# Designing a minibinder for MgrA

The target is the HTH-type transcriptional regulator MgrA from Streptococcus.

Target sequence: MDWRFSELLKEYQINSRDYGILLAISNKEELTQINVGDLLKIDRTTIGQLIDCLEMKGLIFRKRNPQDRRQNIVLLTDSGRELVETMWLKMLGVEKEVLNDLSGIQEKVILDIAQFIKEKNNG

Starting binder sequence: MSDDEETRALARYLLIHMRDNHPEFVAFVLAGGASDAEKRAMIDELDRPLTTAYPGFLASLEFRRRHQ

The predicted pose of the binder on its target:
């Protein structure tokens, strides 16, 4: 397994869950903290802690929600957008390599697991 | 994206994103030859990490779609 993705996460002091949060915010403008939690199936207390941490790291900021003054909109900063774009480009390189080294029986295991997970989440 | 392409994309995502905190998952895959029962047991054992990983994967697919 290529270590390059782990080094990128370490450089920005985030983990894969943090990266997923940043991707969700990047995909849609105007998400509230609760919207992000719902999209990623993260409970309200935990998503609040994660959003606070990402804001402290300068990757996101909060903006007043004109539709609901009790819930702020979460947005990427310039640094957050740069991180998402940089990591996405590097992820494409890692993805090209990750399955190439598997034997057929190894590949079957991970493909079957992926299919079972899709069925579990769609059923 | 076809269902087969999505399954392969999820497979890549899981191998990349589970590695650091769940090396036993990657070791399980690399051993090869697991039965369906063994694969389902692994999914059940790692239910919480996989529950979080799947929405992250969906976010990554949406990002890719927007940047094609």
């Amino acid at each position: 397994m290529d270590w390059r993705f782990s080094e990128l996460l370490k450089e920005y002091q985030i983990n894969s869950r943090d990266y997923g949060i940043l991707l969700a915010i990047s995909n849609k403008e105007e998400l509230t903290q609760i919207n992000v939690g719902d999209l990623l199936k993260i409970d309200r207390t935990t998503i609040g802690q994660l959003i606070d941490c990402l804001e402290m790291k300068g990757l996101i900021f909060r903006k007043r929600n004109p539709q609901d003054r009790r819930q702020n909109i979460v947005l990427l900063t310039d640094s957050g957008r740069e991180l998402v774009e940089t990591m996405w480009l590097k992820m494409l390189g890692v993805e090209k390599e990750v399955l190439n080294d598997l034997s057929g029986i190894q590949e079957k295991v991970i493909l079957d697991i992926a299919q079972f997970i899709k069925e579990k989440n769609n059923g | 994206m076809s269902d087969d392409e999505e399954t392969r994309a999820l497979a890549r995502y899981l191998l990349i994103h589970m590695r650091d905190n769940h090396p036993e998952f990657v070791a399980f895959v690399l051993a090869g030859g697991a039965s369906d029962a063994e694969k389902r047991a692994m999914i059940d054992e790692l239910d919480r990490p996989l529950t979080t990983a799947y929405p992250g994967f969906l976010a990554s697919l949406e990002f890719r779609r927007r940047h094609q």

Every structure and effect described here is a computed prediction, not a measurement.

## 1. Asp20 to Gly and Phe63 to Tyr

Changing the binder's Asp20 to Gly and Phe63 to Tyr probably improves binding over the starting design, according to the prediction. Gly20, in a loop, gives up a hydrogen bond to target Ser6. Tyr63, in helix 3, keeps the old ring's contacts with target Leu23, Ser26, Val84 and Trp88, and its backbone hydrogen bond to Asn27. These contacts don't explain the gain. Both changes carry forward as the running best.

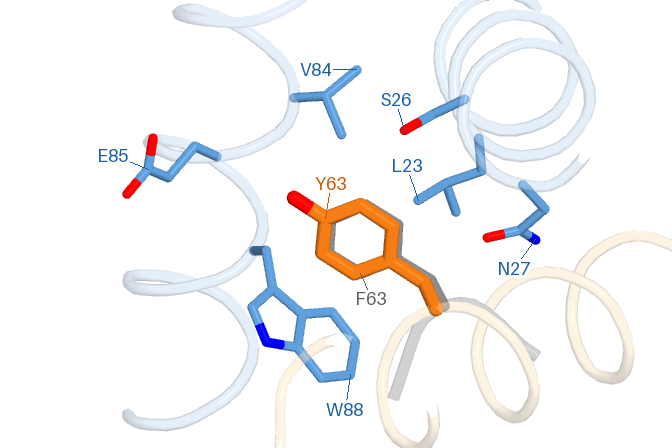
Phe63 to Tyr, with the old side chain in gray, the new one in orange, and target residues including Leu23, Val84 and Trp88 in blue. Here and below, any dashes link polar atoms that lie close in one sampled model; only those that persist from model to model count as bonds in the text.

## 2. Tyr13 to Trp

Carrying Tyr13 to Trp, the binder forms a predicted interaction with the target that is far stronger than that of the running best. Either ring rests against target Met91 from helix 1. The new contacts appear in helix 3, where Ala59 meets target Ala24 and Ser60 meets target Trp88, so the benefit may lie in how the whole binder settles. Trp13 is kept.

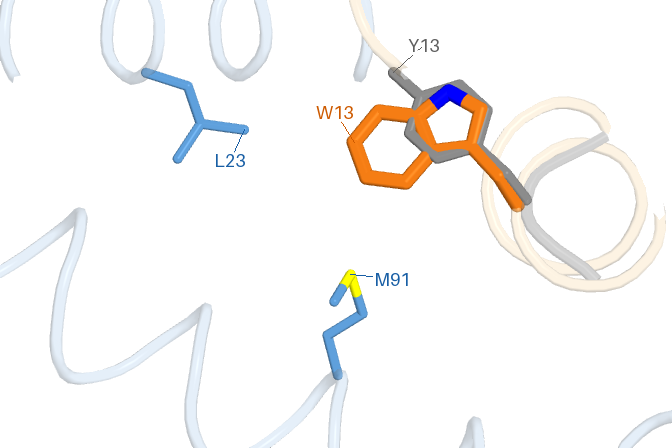
Tyr13 to Trp, beside target Leu23 and Met91.

## 3. Arg8 to Val

There is reason to expect that Arg8 to Val makes binding neither stronger nor weaker. Arg8, in helix 1, lies against target Leu99 and Leu111 and forms a salt bridge with Glu107. Valine loses the bridge and only grazes the leucines, which suggests these contacts are dispensable. The running best keeps Arg8.

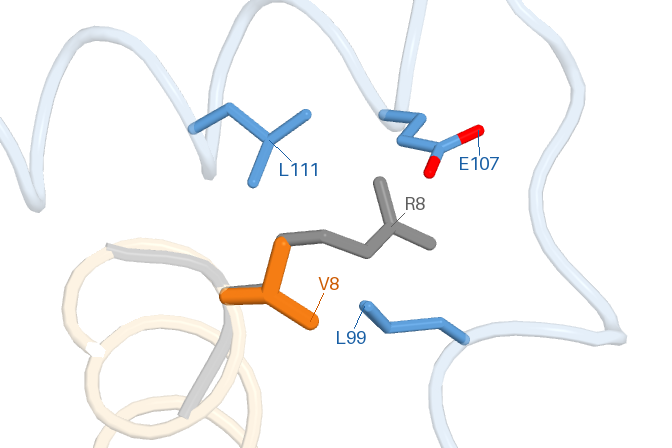
Arg8 to Val, with target Leu99, Glu107 and Leu111.

## 4. Arg19 to Gln and Tyr54 to Phe

As modelled, Arg19 to Gln with Tyr54 to Phe probably makes no difference to binding. Loop residue 19 still touches target Trp3, and the ring at 54, in helix 3, still meets target Ile117 and Asn121. Neither the arginine's charge nor the tyrosine's hydroxyl seems essential. Neither change is kept.

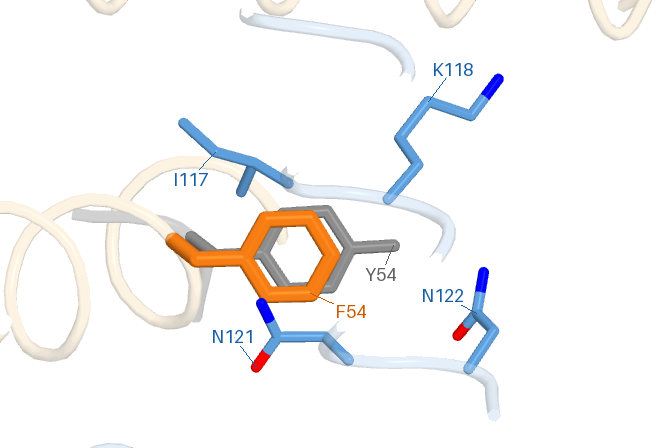
Tyr54 to Phe, near target Ile117, Lys118, Asn121 and Asn122.

## 5. Leu10 to Lys and Leu14 to Trp

With Leu10 to Lys and Leu14 to Trp, the binder's predicted interaction is far weaker than that of the running best. Both helix 1 leucines sit against target Ala114 and Ile117, with Leu10 also reaching target Lys118 and Leu14 target Ile110.

The variant cannot be placed reliably on the target, so its contacts are unknown. A charge and a bulky ring could each disrupt this largely hydrophobic patch. The leucines stay.

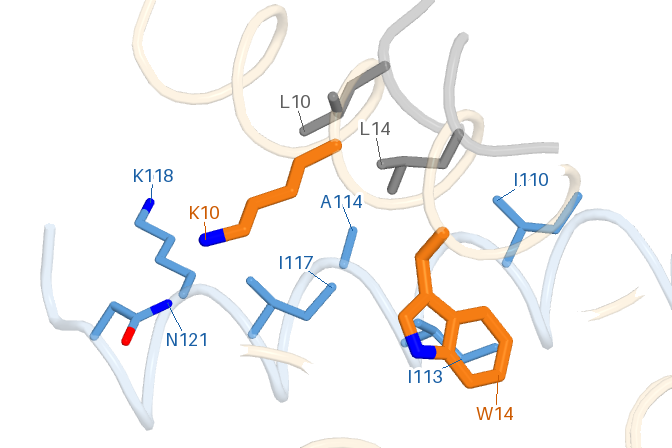
Leu10 to Lys and Leu14 to Trp, with target Ile110, Ala114, Ile117 and Lys118.

## 6. Asp47 to Asn and Thr52 to Asn

Asp47 to Asn and Thr52 to Asn, both in helix 3, are expected to leave binding about where it was. The salt bridge from Asp47 to target Lys120 becomes a hydrogen bond, which may be an adequate substitute. Asn52 loses threonine's contact with target Arg17 and finds no lasting replacement. The running best is unchanged.

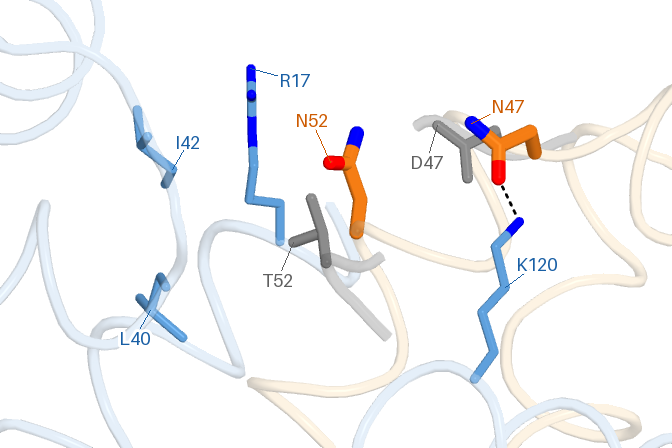
Asp47 to Asn and Thr52 to Asn, with target Arg17, Leu40, Ile42 and Lys120.

## 7. Ile16 to Thr and Arg66 to Pro

Ile16 to Thr with Arg66 to Pro probably impairs binding, and the predicted loss is large. Ile16, in helix 1, nestles among target Phe5, Val94, Glu95 and Val98, whereas the smaller, polar threonine only brushes Val98. In helix 3, Pro66 loses arginine's hydrogen bond to the backbone of target Asn27.

The binder also shifts, taking Trp13 off target Met91 and His17 off target Phe5. Lost hydrophobic packing, proline's strain on a helix, or both could be responsible. Both changes are dropped.

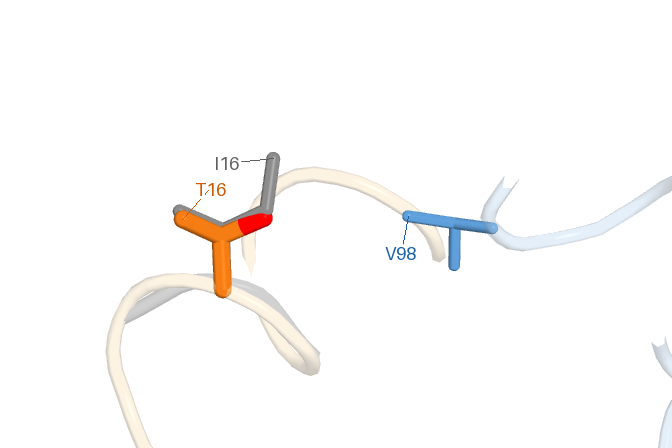
Ile16 to Thr near target Val98, with the old binder laid onto the new pose.

## 8. Arg8 to Tyr and Gly32 to Trp

Carrying Arg8 to Tyr and Gly32 to Trp, the binder is predicted to hold the target far more weakly than the running best does. Tyr8 still lies against target Leu99 and Leu111, and trades the salt bridge to Glu107 for a hydrogen bond. Loop residue 32 only skims target Ile105 and Val109 in either form.

These modest differences don't explain the loss. Since position 8 tolerated valine, the loop may need glycine's flexibility, but that change is not tested alone. Neither is kept.

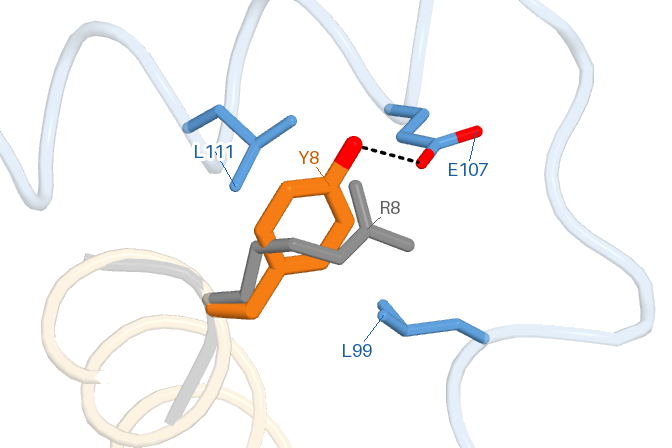
Arg8 to Tyr, with target Leu99, Glu107 and Leu111.

## 9. His17 to Ser

There is reason to expect that His17 to Ser makes binding weaker. From helix 1, histidine presses against target Phe5 and Ser16 and hydrogen bonds to Ser16. Serine retains only a backbone hydrogen bond to that residue, and is probably too short to replace the ring's contacts. His17 stays.

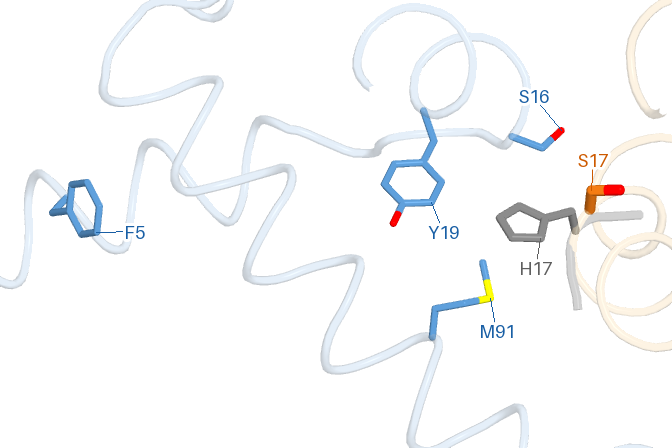
His17 to Ser, among target Phe5, Ser16, Tyr19 and Met91.

## 10. Ala34 to Ile and Ile43 to Tyr

Ala34 to Ile with Ile43 to Tyr probably has no net effect on binding, by the prediction. Loop residue 34 loses its contact with target Val109. In helix 3, Tyr43 keeps target Ile113 and Phe116 but lets go of Ile117. New contacts elsewhere, including binder Trp13 with target Leu23, may offset the losses. The running best stands.

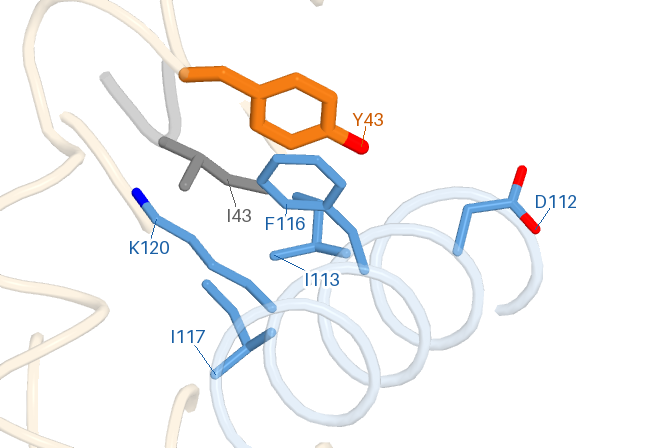
Ile43 to Tyr, beside target Ile113, Phe116 and Ile117.

## 11. Glu62 to Leu

With Glu62 to Leu, the modelled interaction is far weaker than that of the running best. Glu62, in helix 3, rests against target Asn27, while leucine makes only glancing contact with Asn27 and Leu39. Binder Pro55 also comes away from target Leu40 and Lys41. The polar surface around target Asn27 and Lys28 plausibly suits an acid better than a hydrocarbon. Glu62 is retained.

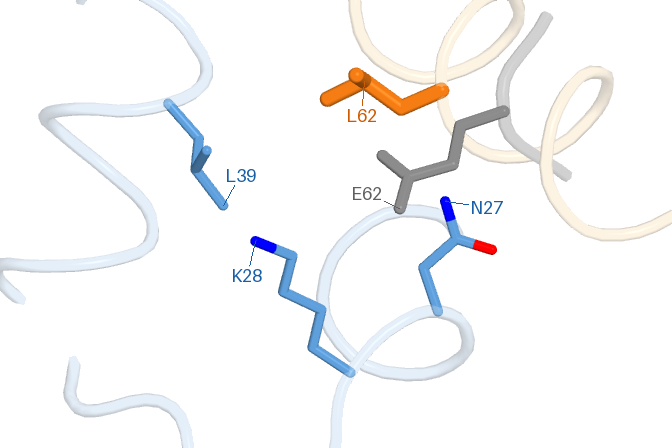
Glu62 to Leu, with target Asn27, Lys28 and Leu39.

## 12. Tyr63 to Phe

Changing Tyr63 back to Phe is expected to make binding much weaker. Both rings touch target Leu23, Ser26, Val84 and Trp88, but binder Ala59 now loses target Ala24, and binder Ser60 loses target Trp88.

This variant isolates the hydroxyl and suggests that Tyr63 contributed to the gain in variant 1. The hydroxyl has no evident hydrogen bond partner, though it may help seat helix 3. Tyr63 stays.

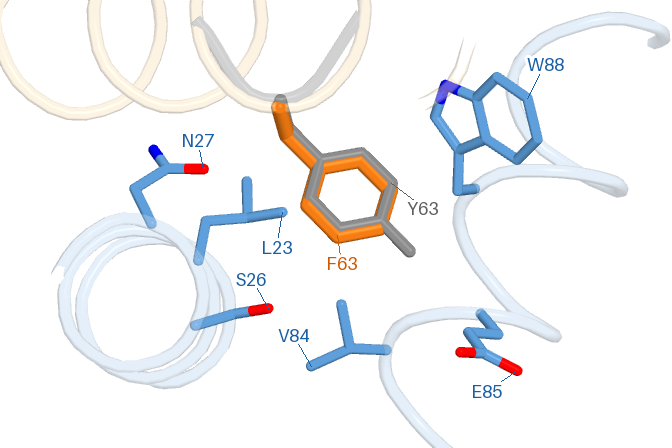
Tyr63 to Phe, among target Leu23, Ser26, Val84, Glu85 and Trp88.

## 13. Ala59 to Pro

Ala59 to Pro probably impairs binding, by a wide computed margin. Proline keeps alanine's contacts with target Leu23, Ala24 and Asn27 and adds Leu40. Farther back along helix 3, however, Thr52 loses target Arg17 and Pro55 loses target Lys41. Proline lacks the amide hydrogen that helices rely on, so distortion may outweigh the added contact. The running best keeps Ala59.

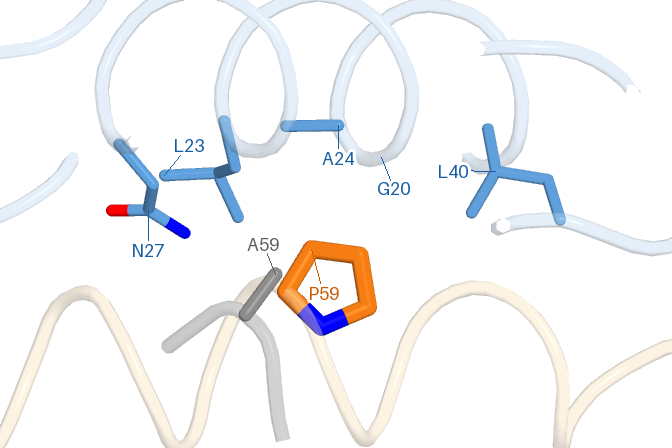
Ala59 to Pro, with target Leu23, Ala24, Asn27 and Leu40.

## 14. Pro55 to Gly and Arg66 to Lys

Carrying Pro55 to Gly and Arg66 to Lys, the binder forms a stronger predicted interaction than the running best does. Gly55 gives up most of proline's contact with target Leu40 and Lys41, and Lys66 preserves the hydrogen bond to the backbone of target Asn27.

Nearby, binder Thr52 now settles against target Leu40 and Ile42 and hydrogen bonds to the Leu40 backbone. Removing proline may let this stretch of helix 3 fit more closely, though the pair shares the credit. This variant becomes the running best.

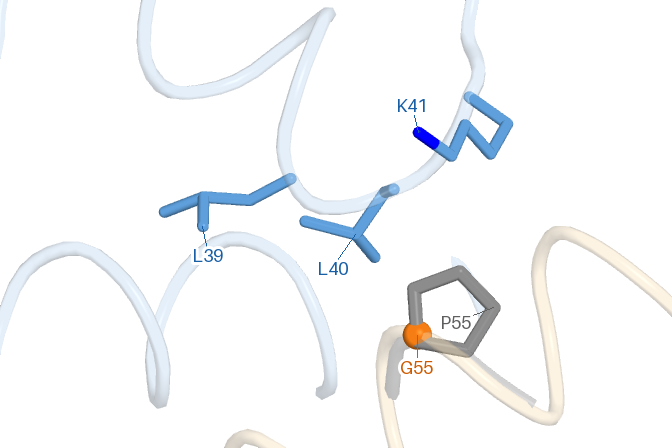
Pro55 to Gly, beside target Leu39, Leu40 and Lys41.

## 15. Gly55 to Val and Ala59 to Ser

There is reason to expect that Gly55 to Val with Ala59 to Ser weakens binding. Val55 regains contact with target Leu40 and Lys41, but binder Thr52 loses its hydrogen bond to Leu40. Ser59 keeps the backbone bond to target Asn27 while losing alanine's packing against Leu23 and Ala24. Either bulk at 55 or polarity at 59 could be the cause, and neither change is kept.

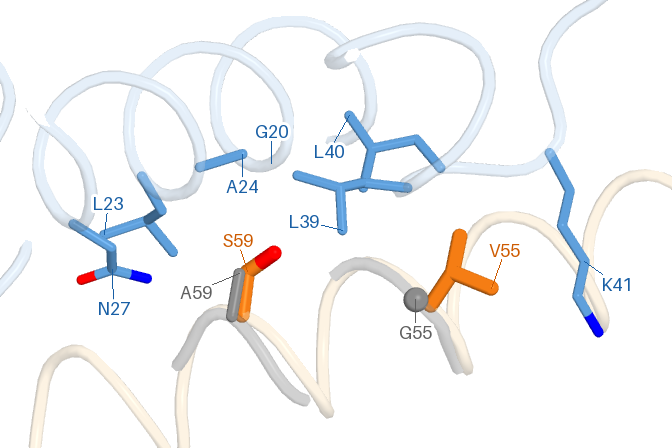
Gly55 to Val and Ala59 to Ser, with target Leu23, Ala24, Asn27, Leu40 and Lys41.

## 16. Gly55 to Ala and Lys66 to Arg

As computed, Gly55 to Ala with Lys66 to Arg probably makes no difference to binding. Ala55 leans on target Leu40 while binder Thr52 loses its packing there, and Arg66 bonds to the backbone of target Asn27 as lysine did. Arginine returns at no apparent cost, which points to the removal of Pro55 as the likelier source of the gain in variant 14. Gly55 and Lys66 remain.

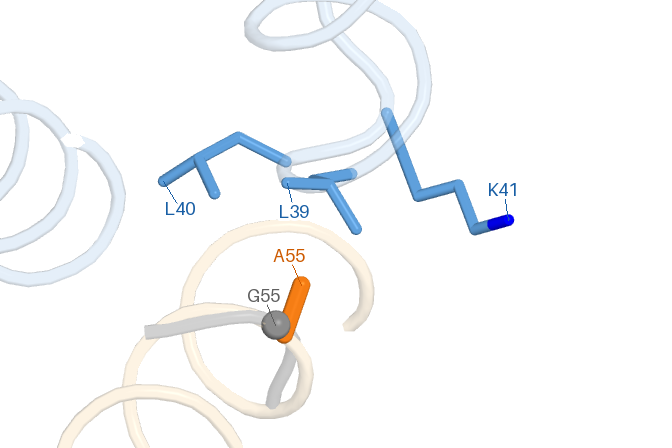
Gly55 to Ala, beside target Leu39, Leu40 and Lys41.

## 17. Trp13 to Phe

With Trp13 to Phe, the predicted interaction roughly matches that of the running best. Tryptophan touches target Leu23 and Met91, while phenylalanine makes no consistent contact. Ring size alone therefore seems a poor explanation for variant 2. Tyrosine's hydroxyl may have been unfavorable here, although the binder has changed since that comparison. Trp13 stays.

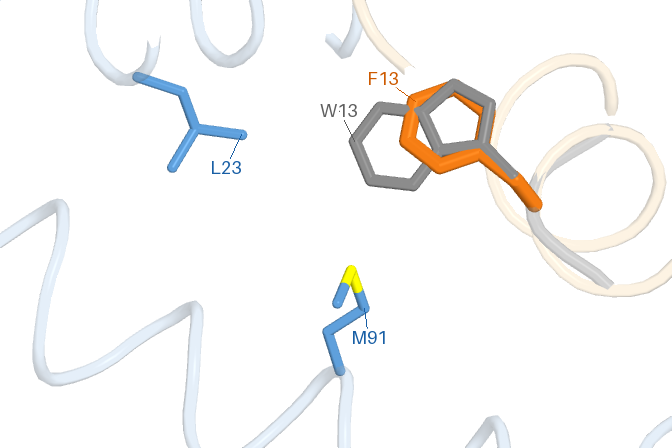
Trp13 to Phe, with target Leu23 and Met91.

## 18. His17 to Phe and Arg19 to Ser

His17 to Phe with Arg19 to Ser is expected to make binding neither stronger nor weaker. Phe17 loses target Phe5 and the side-chain hydrogen bond to Ser16, but lies against target Ser16 and Arg17, with a backbone bond to Ser16. Ser19 still touches target Trp3. Set beside variant 9, this suggests that a ring at 17 matters more than histidine's hydrogen bond. Neither change is kept.

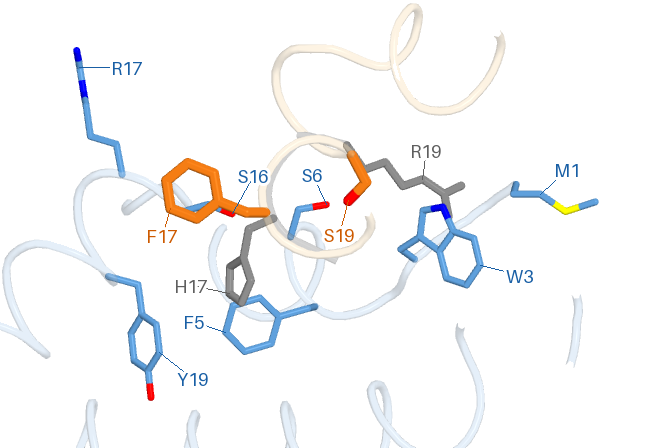
His17 to Phe and Arg19 to Ser, with target Trp3, Phe5, Ser16 and Arg17.

## The overall best design

Variant 14 is the best design, with a confidently modelled interface and far stronger predicted binding than the start. It carries Tyr13 to Trp, Asp20 to Gly, Pro55 to Gly, Phe63 to Tyr and Arg66 to Lys.

Final binder sequence: MSDDEETRALARWLLIHMRGNHPEFVAFVLAGGASDAEKRAMIDELDRPLTTAYGGFLASLEYRRKHQ

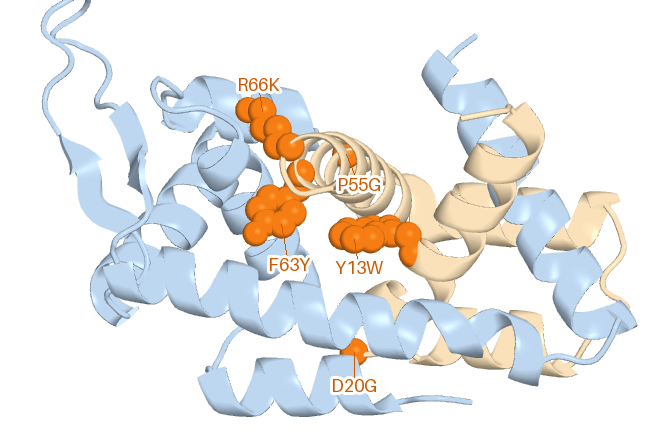
The final complex, with the target in pale blue, the binder in pale orange, and side chains that differ from the start as orange spheres.

## What MgrA wants from a binder

On helix 1, the predictions favor a hydrophobic face: Leu10 and Leu14 against the target's Ile110 to Ile117 stretch, and Ile16 against target Phe5, Val94 and Val98. The evidence for those three comes from paired changes. Position 13 does well with Trp or Phe, and position 17 with His or Phe rather than Ser.

On helix 3, they favor Tyr over Phe at 63, facing target Leu23, Val84 and Trp88. They also favor Glu62, which forms a salt bridge with target Lys28 in the final design. Small residues suit the approach to this patch, with Gly or Ala at 55 and Ala at 59.

Binder positions 8, 19, 34, 43, 47, 52 and 54 each accept at least one substitution with little predicted effect, even where a salt bridge is lost. The predictions argue against proline in helix 3 and leucine at 62. More tentatively, they also disfavor charge, polarity or extra bulk in place of helix 1's Leu10, Leu14 and Ile16, and a large residue in place of the loop's Gly32.